Student: The target is a bacterial plasmid stabilization protein: MTPISILHEAEIELWEAVQFYENRCAGLGLDFEREIKAAIELIQRSPGRWPLRKDGTRRYLIHRFPYFVVYLIHKGHVWIIAFAHCRRKPGYWSGRARRAEPRRRRRRE

The starting design is a 75-residue minibinder: MTEREKRIRKLAQELLDEVLESMLEYINEYFGPDVDDYELLLQNPSGGEDSNDTFEDVFQYMFEELYKDVEYELQ

The predicted pose of the binder on its target:
Amino acid sequence: MTPISILHEAEIELWEAVQFYENRCAGLGLDFEREIKAAIELIQRSPGRWPLRKDGTRRYLIHRFPYFVVYLIHKGHVWIIAFAHCRRKPGYWSGRARRAEPRRRRRRE
Amino acid sequence: MTEREKRIRKLAQELLDEVLESMLEYINEYFGPDVDDYELLLQNPSGGEDSNDTFEDVFQYMFEELYKDVEYELQ
């Protein structure tokens, strides 16, 4: 099973969405969380199933909620970088992809 | 448009229709049939900047992503 980590900003998005849905209707936030867990398991089983985009990320559309799970694969490790609501600007997570790679050797000159 | 492109578009549209129906069915389970618009479903809980201003813009974005998924599977 491919190792997986969730960036802090993605954890915040998950928590915010769970609270939002649960506040609207008891049990809805729990269902959202269950769908997210199922999506993560699907990605872990087949990380390469969804196409690589030009920004180095992949994304999976959740079928019961309007969210993409945005992730990348680095050195055999899956990084969930966003739980992105479909109304969010595509690519808003671009700075996060840099932080998912633990050792960046980039000149700042 | 090529026959391959027509096939991919058709499958992506069918998948989008299934996804949207599933989302609406789910909303109806919680709120009943008087919630026929996507307003609750498409309200952004994260508070970040929205860029898909209409439901059609959101659906088009979903379609474009599903198109890429189908294209990838059928290569």

How does it sit on the target?

Tutor: All structures and binding effects here are computed predictions, not measurements. The binder's helix 1 lies against target His63 to Pro66 and reaches target Cys25, Leu28 and Asp31. Helix 2 and the following loop cover target Phe20 and the basic stretch from His85 to Lys89. Helix 3 rests on target Leu61 and Phe68 and forms salt bridges with target Arg53. Each variant is compared with the parent sequence, meaning the best design so far.

Student: Does Ser51→Ala + Glu65→Arg strengthen the binder's hold on the target?

Tutor: No, predicted binding gets far weaker, and the parent sequence stays. Binder Ser51 pairs its backbone with target Arg87, and binder Glu65 forms a salt bridge with target Arg53. The variant cannot be placed reliably, so its contacts are unknown. Repulsion between the arginines is plausible, but the mutations are not separated.

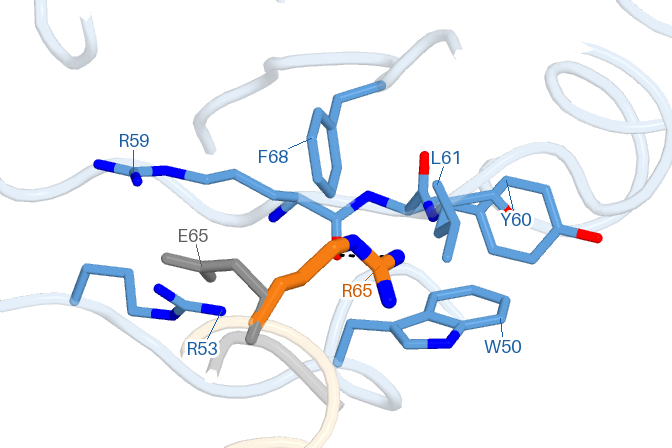
Glu65→Arg near target Arg53, Arg59 and Phe68, with the old side chain gray, the new one orange and target residues blue. Throughout, dashed lines are the polar contacts of just the one model drawn; the text goes by what most predictions agree on, which may be fewer bonds.

Student: In short, what is the expected effect of Leu15→Met + Leu41→Phe?

Tutor: Essentially none is expected, so neither is kept. Binder Phe41 retains leucine's contacts with target Pro66 and His85 and adds target Tyr21, Leu28 and Phe65, while binder position 15 loses a marginal touch. Helix 1 gives up some packing elsewhere, which may offset the gain.

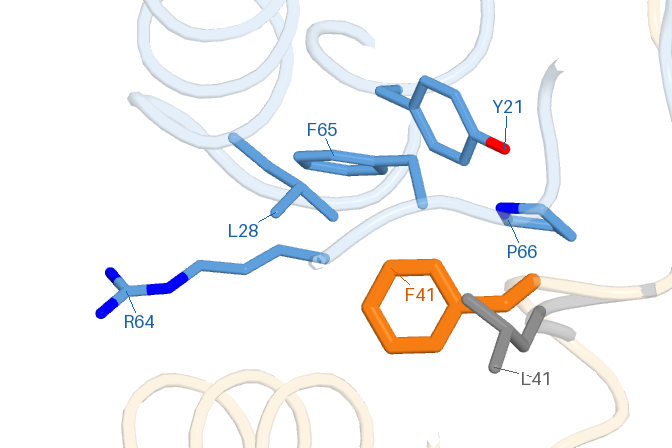
Leu41→Phe among target Tyr21, Leu28, Phe65 and Pro66.

Student: Could Ser22→Ala + Glu49→Val boost binding?

Tutor: No, predicted binding stays level, and the parent sequence stands. Binder position 22 only grazes target His63 either way. Binder Glu49 merely brushes target Arg87 to Lys89, so valine probably sacrifices little by making no stable contact.

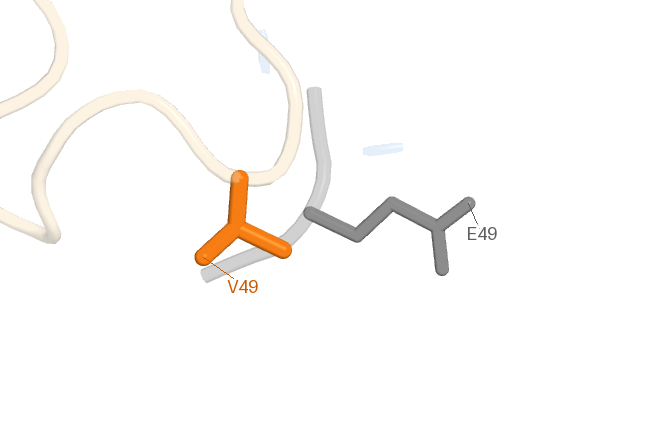
Glu49→Val, with no target residue close enough to draw.

Student: Might the Asn52→Phe + Phe55→Val variant bind more poorly?

Tutor: No; it is predicted to bind better and becomes the parent sequence. Binder Asn52 hydrogen-bonds to the backbone of target Cys86. Phenylalanine gives that up, but pairs backbones with target Arg87 and lies along Arg87 to Pro90. Binder Val55 just reaches target Arg87, which also gains a salt bridge from binder Glu39. Arginine and lysine have long hydrocarbon stems, so a nonpolar neighbor may suit them, though neither mutation can be credited alone.

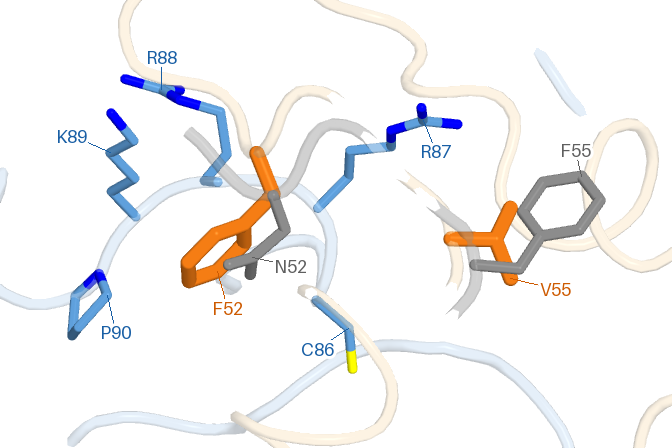
Asn52→Phe + Phe55→Val beside target Cys86 to Pro90.

Student: Explain what Val55→Met does to binding.

Tutor: It leaves predicted binding unchanged, so valine stays. Methionine loses the faint touch on target Arg87 and finds no lasting partner. Binder Glu39 also loses its salt bridge, while some packing returns elsewhere.

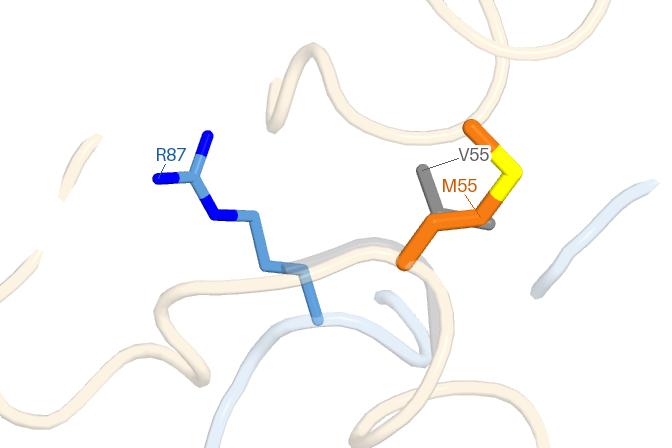
Val55→Met near target Arg87.

Student: After Glu39→Asp + Pro45→Val, does the binder bind more or less tightly?

Tutor: Far less tightly, by prediction, and the pair is dropped. The shorter binder Asp39 loses the salt bridge to target Arg87. Binder Pro45 nestles against target Phe20, Tyr67 and His85, whereas valine keeps only Phe20. Since that bridge also disappears harmlessly with Val55→Met, I suspect the loss of proline, whose ring restrains the loop, but this is an inference.

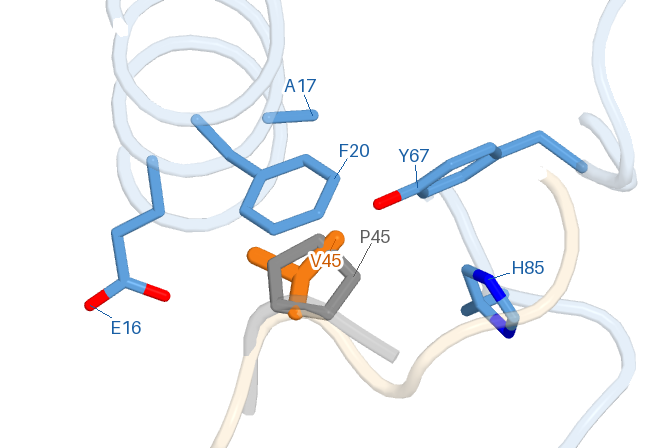
Pro45→Val beside target Phe20, Tyr67 and His85.

Student: Does Tyr26→Thr + Glu49→Asp strengthen the hold?

Tutor: Yes, it strengthens predicted binding, and both mutations enter the parent sequence. Binder Tyr26 leans on target Leu28, Asp31 and Arg64; threonine hydrogen-bonds to Arg64 and sits against it and target Phe65. Binder Glu29 gains a salt bridge to that arginine, and binder Tyr30 and Phe31 gain packing. Binder position 49 loses a backbone hydrogen bond to target Arg88. The smaller threonine may let helix 1 settle better, although its share is not isolated.

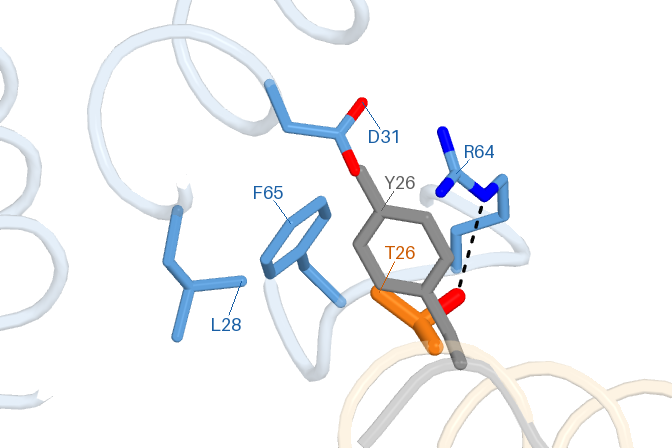
Tyr26→Thr among target Leu28, Asp31, Arg64 and Phe65.

Student: What effect should I expect from Glu65→Ser + Tyr72→Lys?

Tutor: No real change is expected, and the parent sequence remains. Binder Ser65 replaces salt bridges to target Arg53 and Arg59 with a hydrogen bond to Arg53. Binder Lys72 still lies on target Arg49 to Pro51, but loses tyrosine's hydrogen bond to target Gly48 and approaches the like-charged target Arg58. The bridges from position 65 thus appear dispensable.

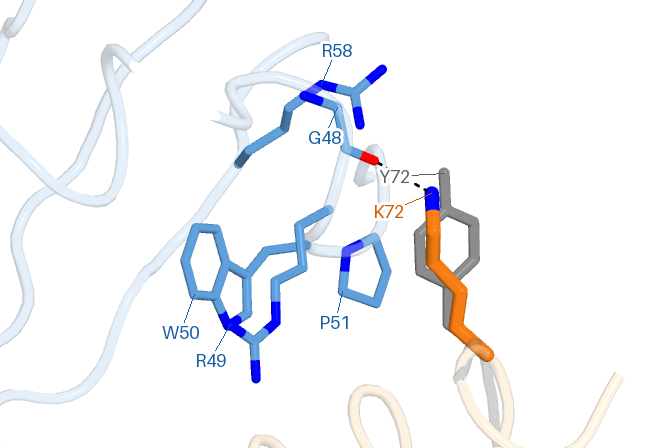
Tyr72→Lys near target Gly48 to Pro51 and Arg58.

Student: Could Leu15→Gln + Gln43→Thr boost binding?

Tutor: No, modelled binding stays level, so neither is adopted. Binder Thr43 trades a hydrogen bond to target Arg24 for packing against target Phe20, while its backbone still bonds to target His85. Binder position 15 again loses only a glancing contact.

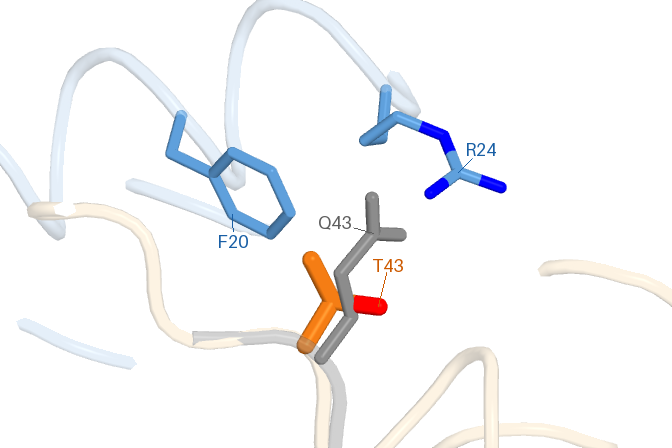
Gln43→Thr near target Phe20 and Arg24.

Student: Might Ser22→Gln be expected to bind more poorly?

Tutor: No; predicted binding is similar, and serine stays. Binder Ser22 now hydrogen-bonds to the backbone of target His63, and glutamine rests against that histidine instead, apparently an even exchange.

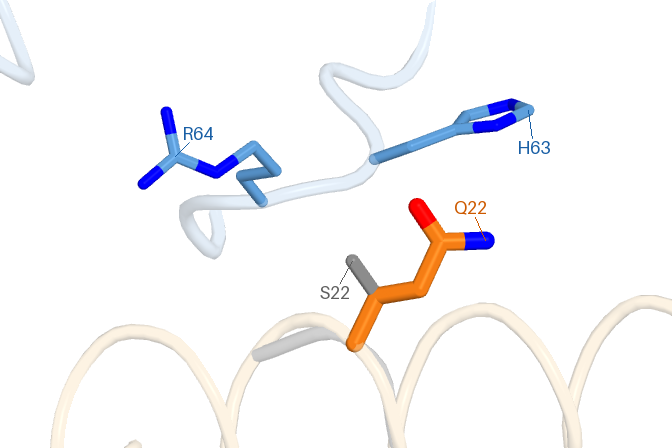
Ser22→Gln beside target His63 and Arg64.

Student: Explain what Val19→Ser + Leu42→Gly does.

Tutor: It impairs predicted binding and is set aside. Binder Val19 covers target Leu61 and His63, which serine hardly reaches. Binder Leu42 sits against target Pro66, and glycine has no side chain to replace it. Binder Glu29 also loses its bridge to target Arg64. Lost nonpolar packing or a more flexible helix 2 could be responsible.

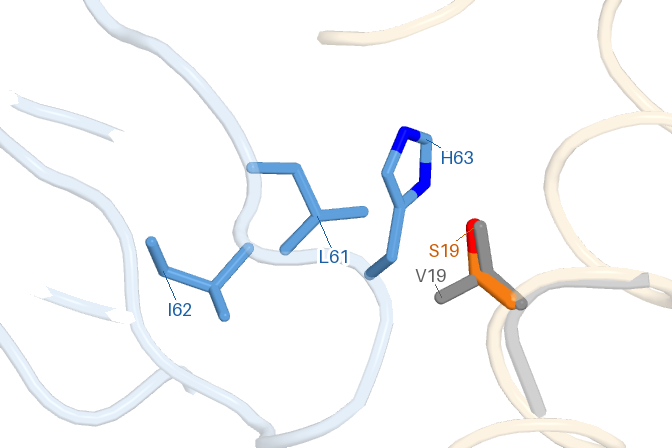
Val19→Ser near target Leu61, Ile62 and His63.

Student: After Val19→Ser alone, is binding tighter or looser?

Tutor: Apparently neither; computed binding looks unchanged, and valine is retained. The same contacts with target Leu61 and His63 fade without evident cost. That points to Leu42→Gly, alone or in combination, as the cause of the preceding decline.

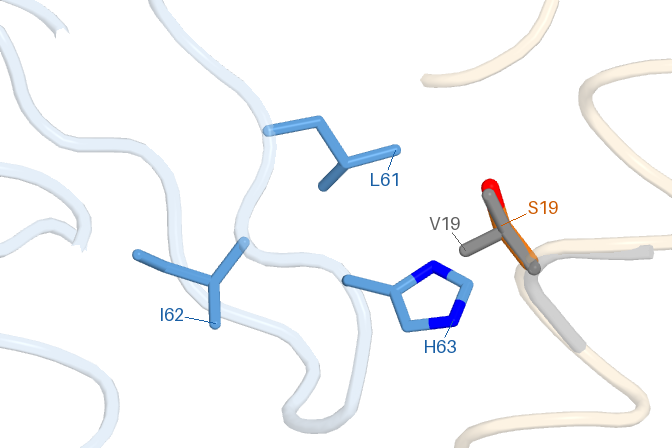
Val19→Ser facing target Leu61 to His63.

Student: Does Val19→Leu + Leu66→Val strengthen the hold?

Tutor: No, predicted binding stays roughly where it is, as does the parent sequence. Binder Leu19 meets target Leu61 and His63 just as valine does, while the shorter binder Val66 nearly loses touch with Leu61. This patch seems tolerant of side-chain size.

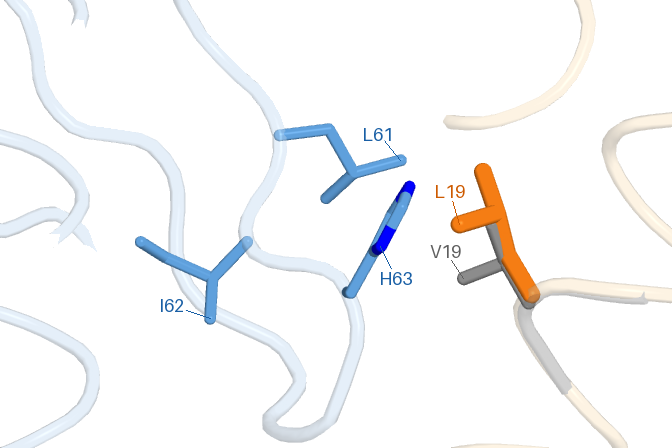
Val19→Leu beside target Leu61, Ile62 and His63.

Student: Briefly, what is the expected effect of Gln43→Ala + Phe52→Leu?

Tutor: Little or none is expected, and neither carries forward. Binder Ala43 loses the hydrogen bond to target Arg24, and binder Leu52 covers target Arg87 and Lys89 but no longer Arg88 or Pro90. Both positions keep their backbone hydrogen bonds, which may matter more than the exact side chains.

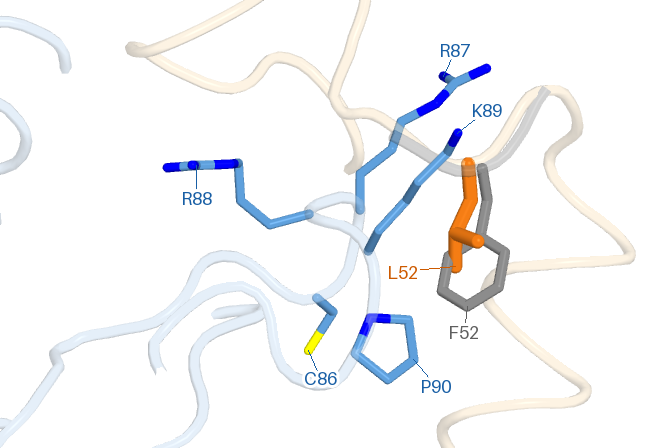
Phe52→Leu along target Cys86 to Pro90.

Student: Could Ser22→Gly boost binding?

Tutor: Yes, it is predicted to, and glycine joins the parent sequence. The local contacts do not explain this: the hydrogen bond to target His63 disappears, and glycine only skims target His63 and Arg64. Farther away, the backbones of binder Leu40 and Leu41 gain hydrogen bonds to target Arg24 and Tyr21, respectively. Removing the side chain may let the binder seat itself differently.

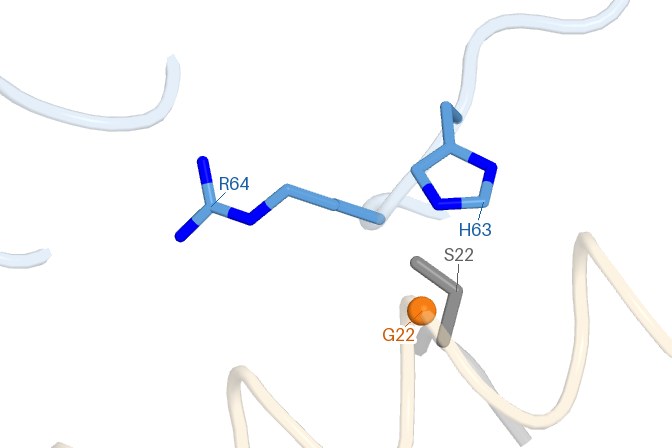
Ser22→Gly next to target His63 and Arg64.

Student: Might the Thr26→Asp + Tyr30→Asn variant bind more poorly?

Tutor: Yes, much poorer binding is expected, so it is discarded. Binder Asp26 forms a salt bridge with target Arg64 but loses threonine's packing on target Phe65. Binder Tyr30 spreads over target Cys25, Gly27, Leu28 and Asp31 and hydrogen-bonds to that aspartate; asparagine holds none of these. Losing the broad aromatic surface is a likely cause, though the aspartate could contribute.

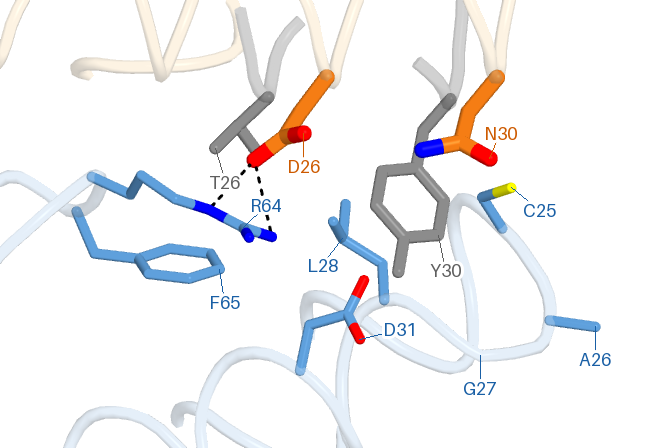
Thr26→Asp + Tyr30→Asn near target Cys25, Leu28, Asp31, Arg64 and Phe65.

Student: Explain what Tyr72→Lys does by itself.

Tutor: It leaves modelled binding unchanged, so tyrosine stays. Lysine keeps target Pro51 and bonds to the backbone of target Leu52, while releasing target Gly48, Arg49 and Trp50. This end of helix 3 seems to accept either arrangement.

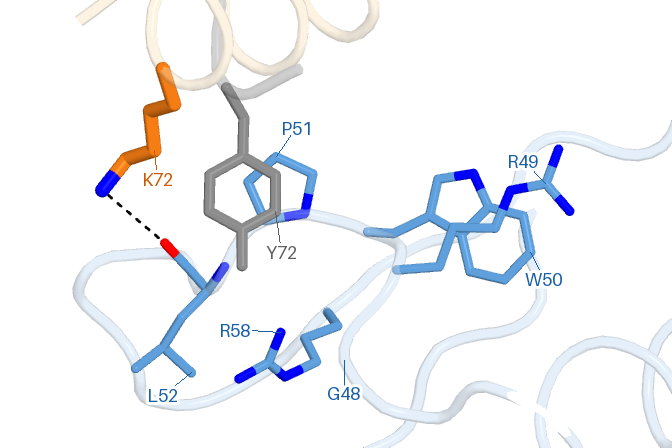
Tyr72→Lys beside target Gly48 to Leu52 and Arg58.

Student: After Lys68→Met, does the binder hold on more or less tightly?

Tutor: Neither, according to the prediction, and lysine remains. Methionine preserves the packing against target Arg53 and removes a nearby positive charge. That repulsion may be mild already, since binder Glu65 and Asp69 place negative charges close by.

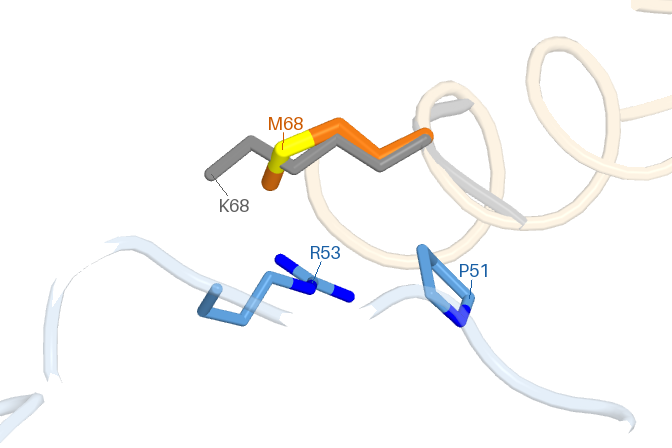
Lys68→Met near target Pro51 and Arg53.

Student: Does Phe52→Val + Leu66→Lys strengthen the hold?

Tutor: No, predicted binding stays about the same, and the parent sequence is kept. Binder Val52 retains the backbone pairing with target Arg87 and contacts Arg87 and Pro90, so an aromatic ring appears unnecessary. Binder Lys66 still touches target Leu61, presumably through its hydrocarbon stem.

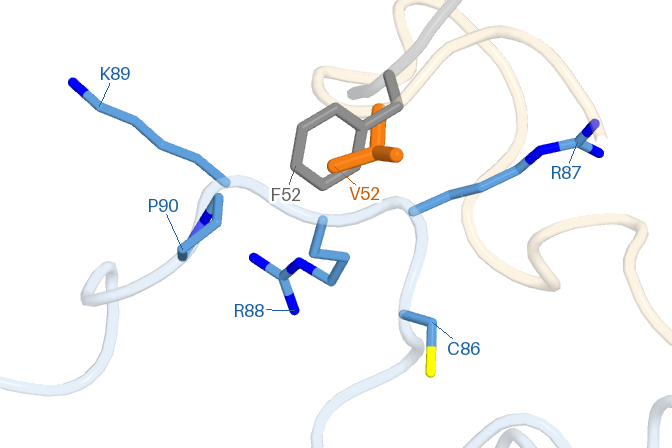
Phe52→Val against target Cys86 to Pro90.

Student: Which design is best overall?

Tutor: The one carrying Ser22→Gly + Tyr26→Thr + Glu49→Asp + Asn52→Phe + Phe55→Val. It is predicted to bind far better than the start, with a confidently modelled interface. Its sequence is: MTEREKRIRKLAQELLDEVLEGMLETINEYFGPDVDDYELLLQNPSGGDDSFDTVEDVFQYMFEELYKDVEYELQ

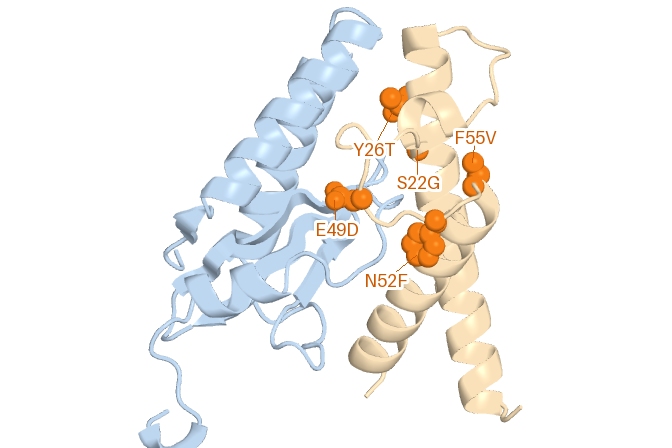
The whole final complex, with the target pale blue, the binder pale orange and side chains that differ from the start as orange spheres.

Student: What does this target want from a binder?

Tutor: On binder helix 1, the predictions favor glycine at 22, threonine at 26 beside target Arg64, and tyrosine at 30 across target Cys25 to Asp31. In the binder's middle section, they favor a nonpolar side chain at 42 against target Pro66, and proline at 45 against target Phe20 and His85. Backbone hydrogen bonds tie this section to target His85 and Arg87, with a nonpolar residue at binder position 52, where phenylalanine, leucine and valine all serve. Apart from glycine, these preferences are inferred from paired mutations.

The predictions argue against arginine at binder position 65 facing target Arg53, and against stripping the packing from binder positions 30, 42 or 45, again on the evidence of pairs. Binder positions 15, 19, 43, 66, 68 and 72 tolerate the substitutions tried, and an added contact or salt bridge does not by itself ensure better predicted binding.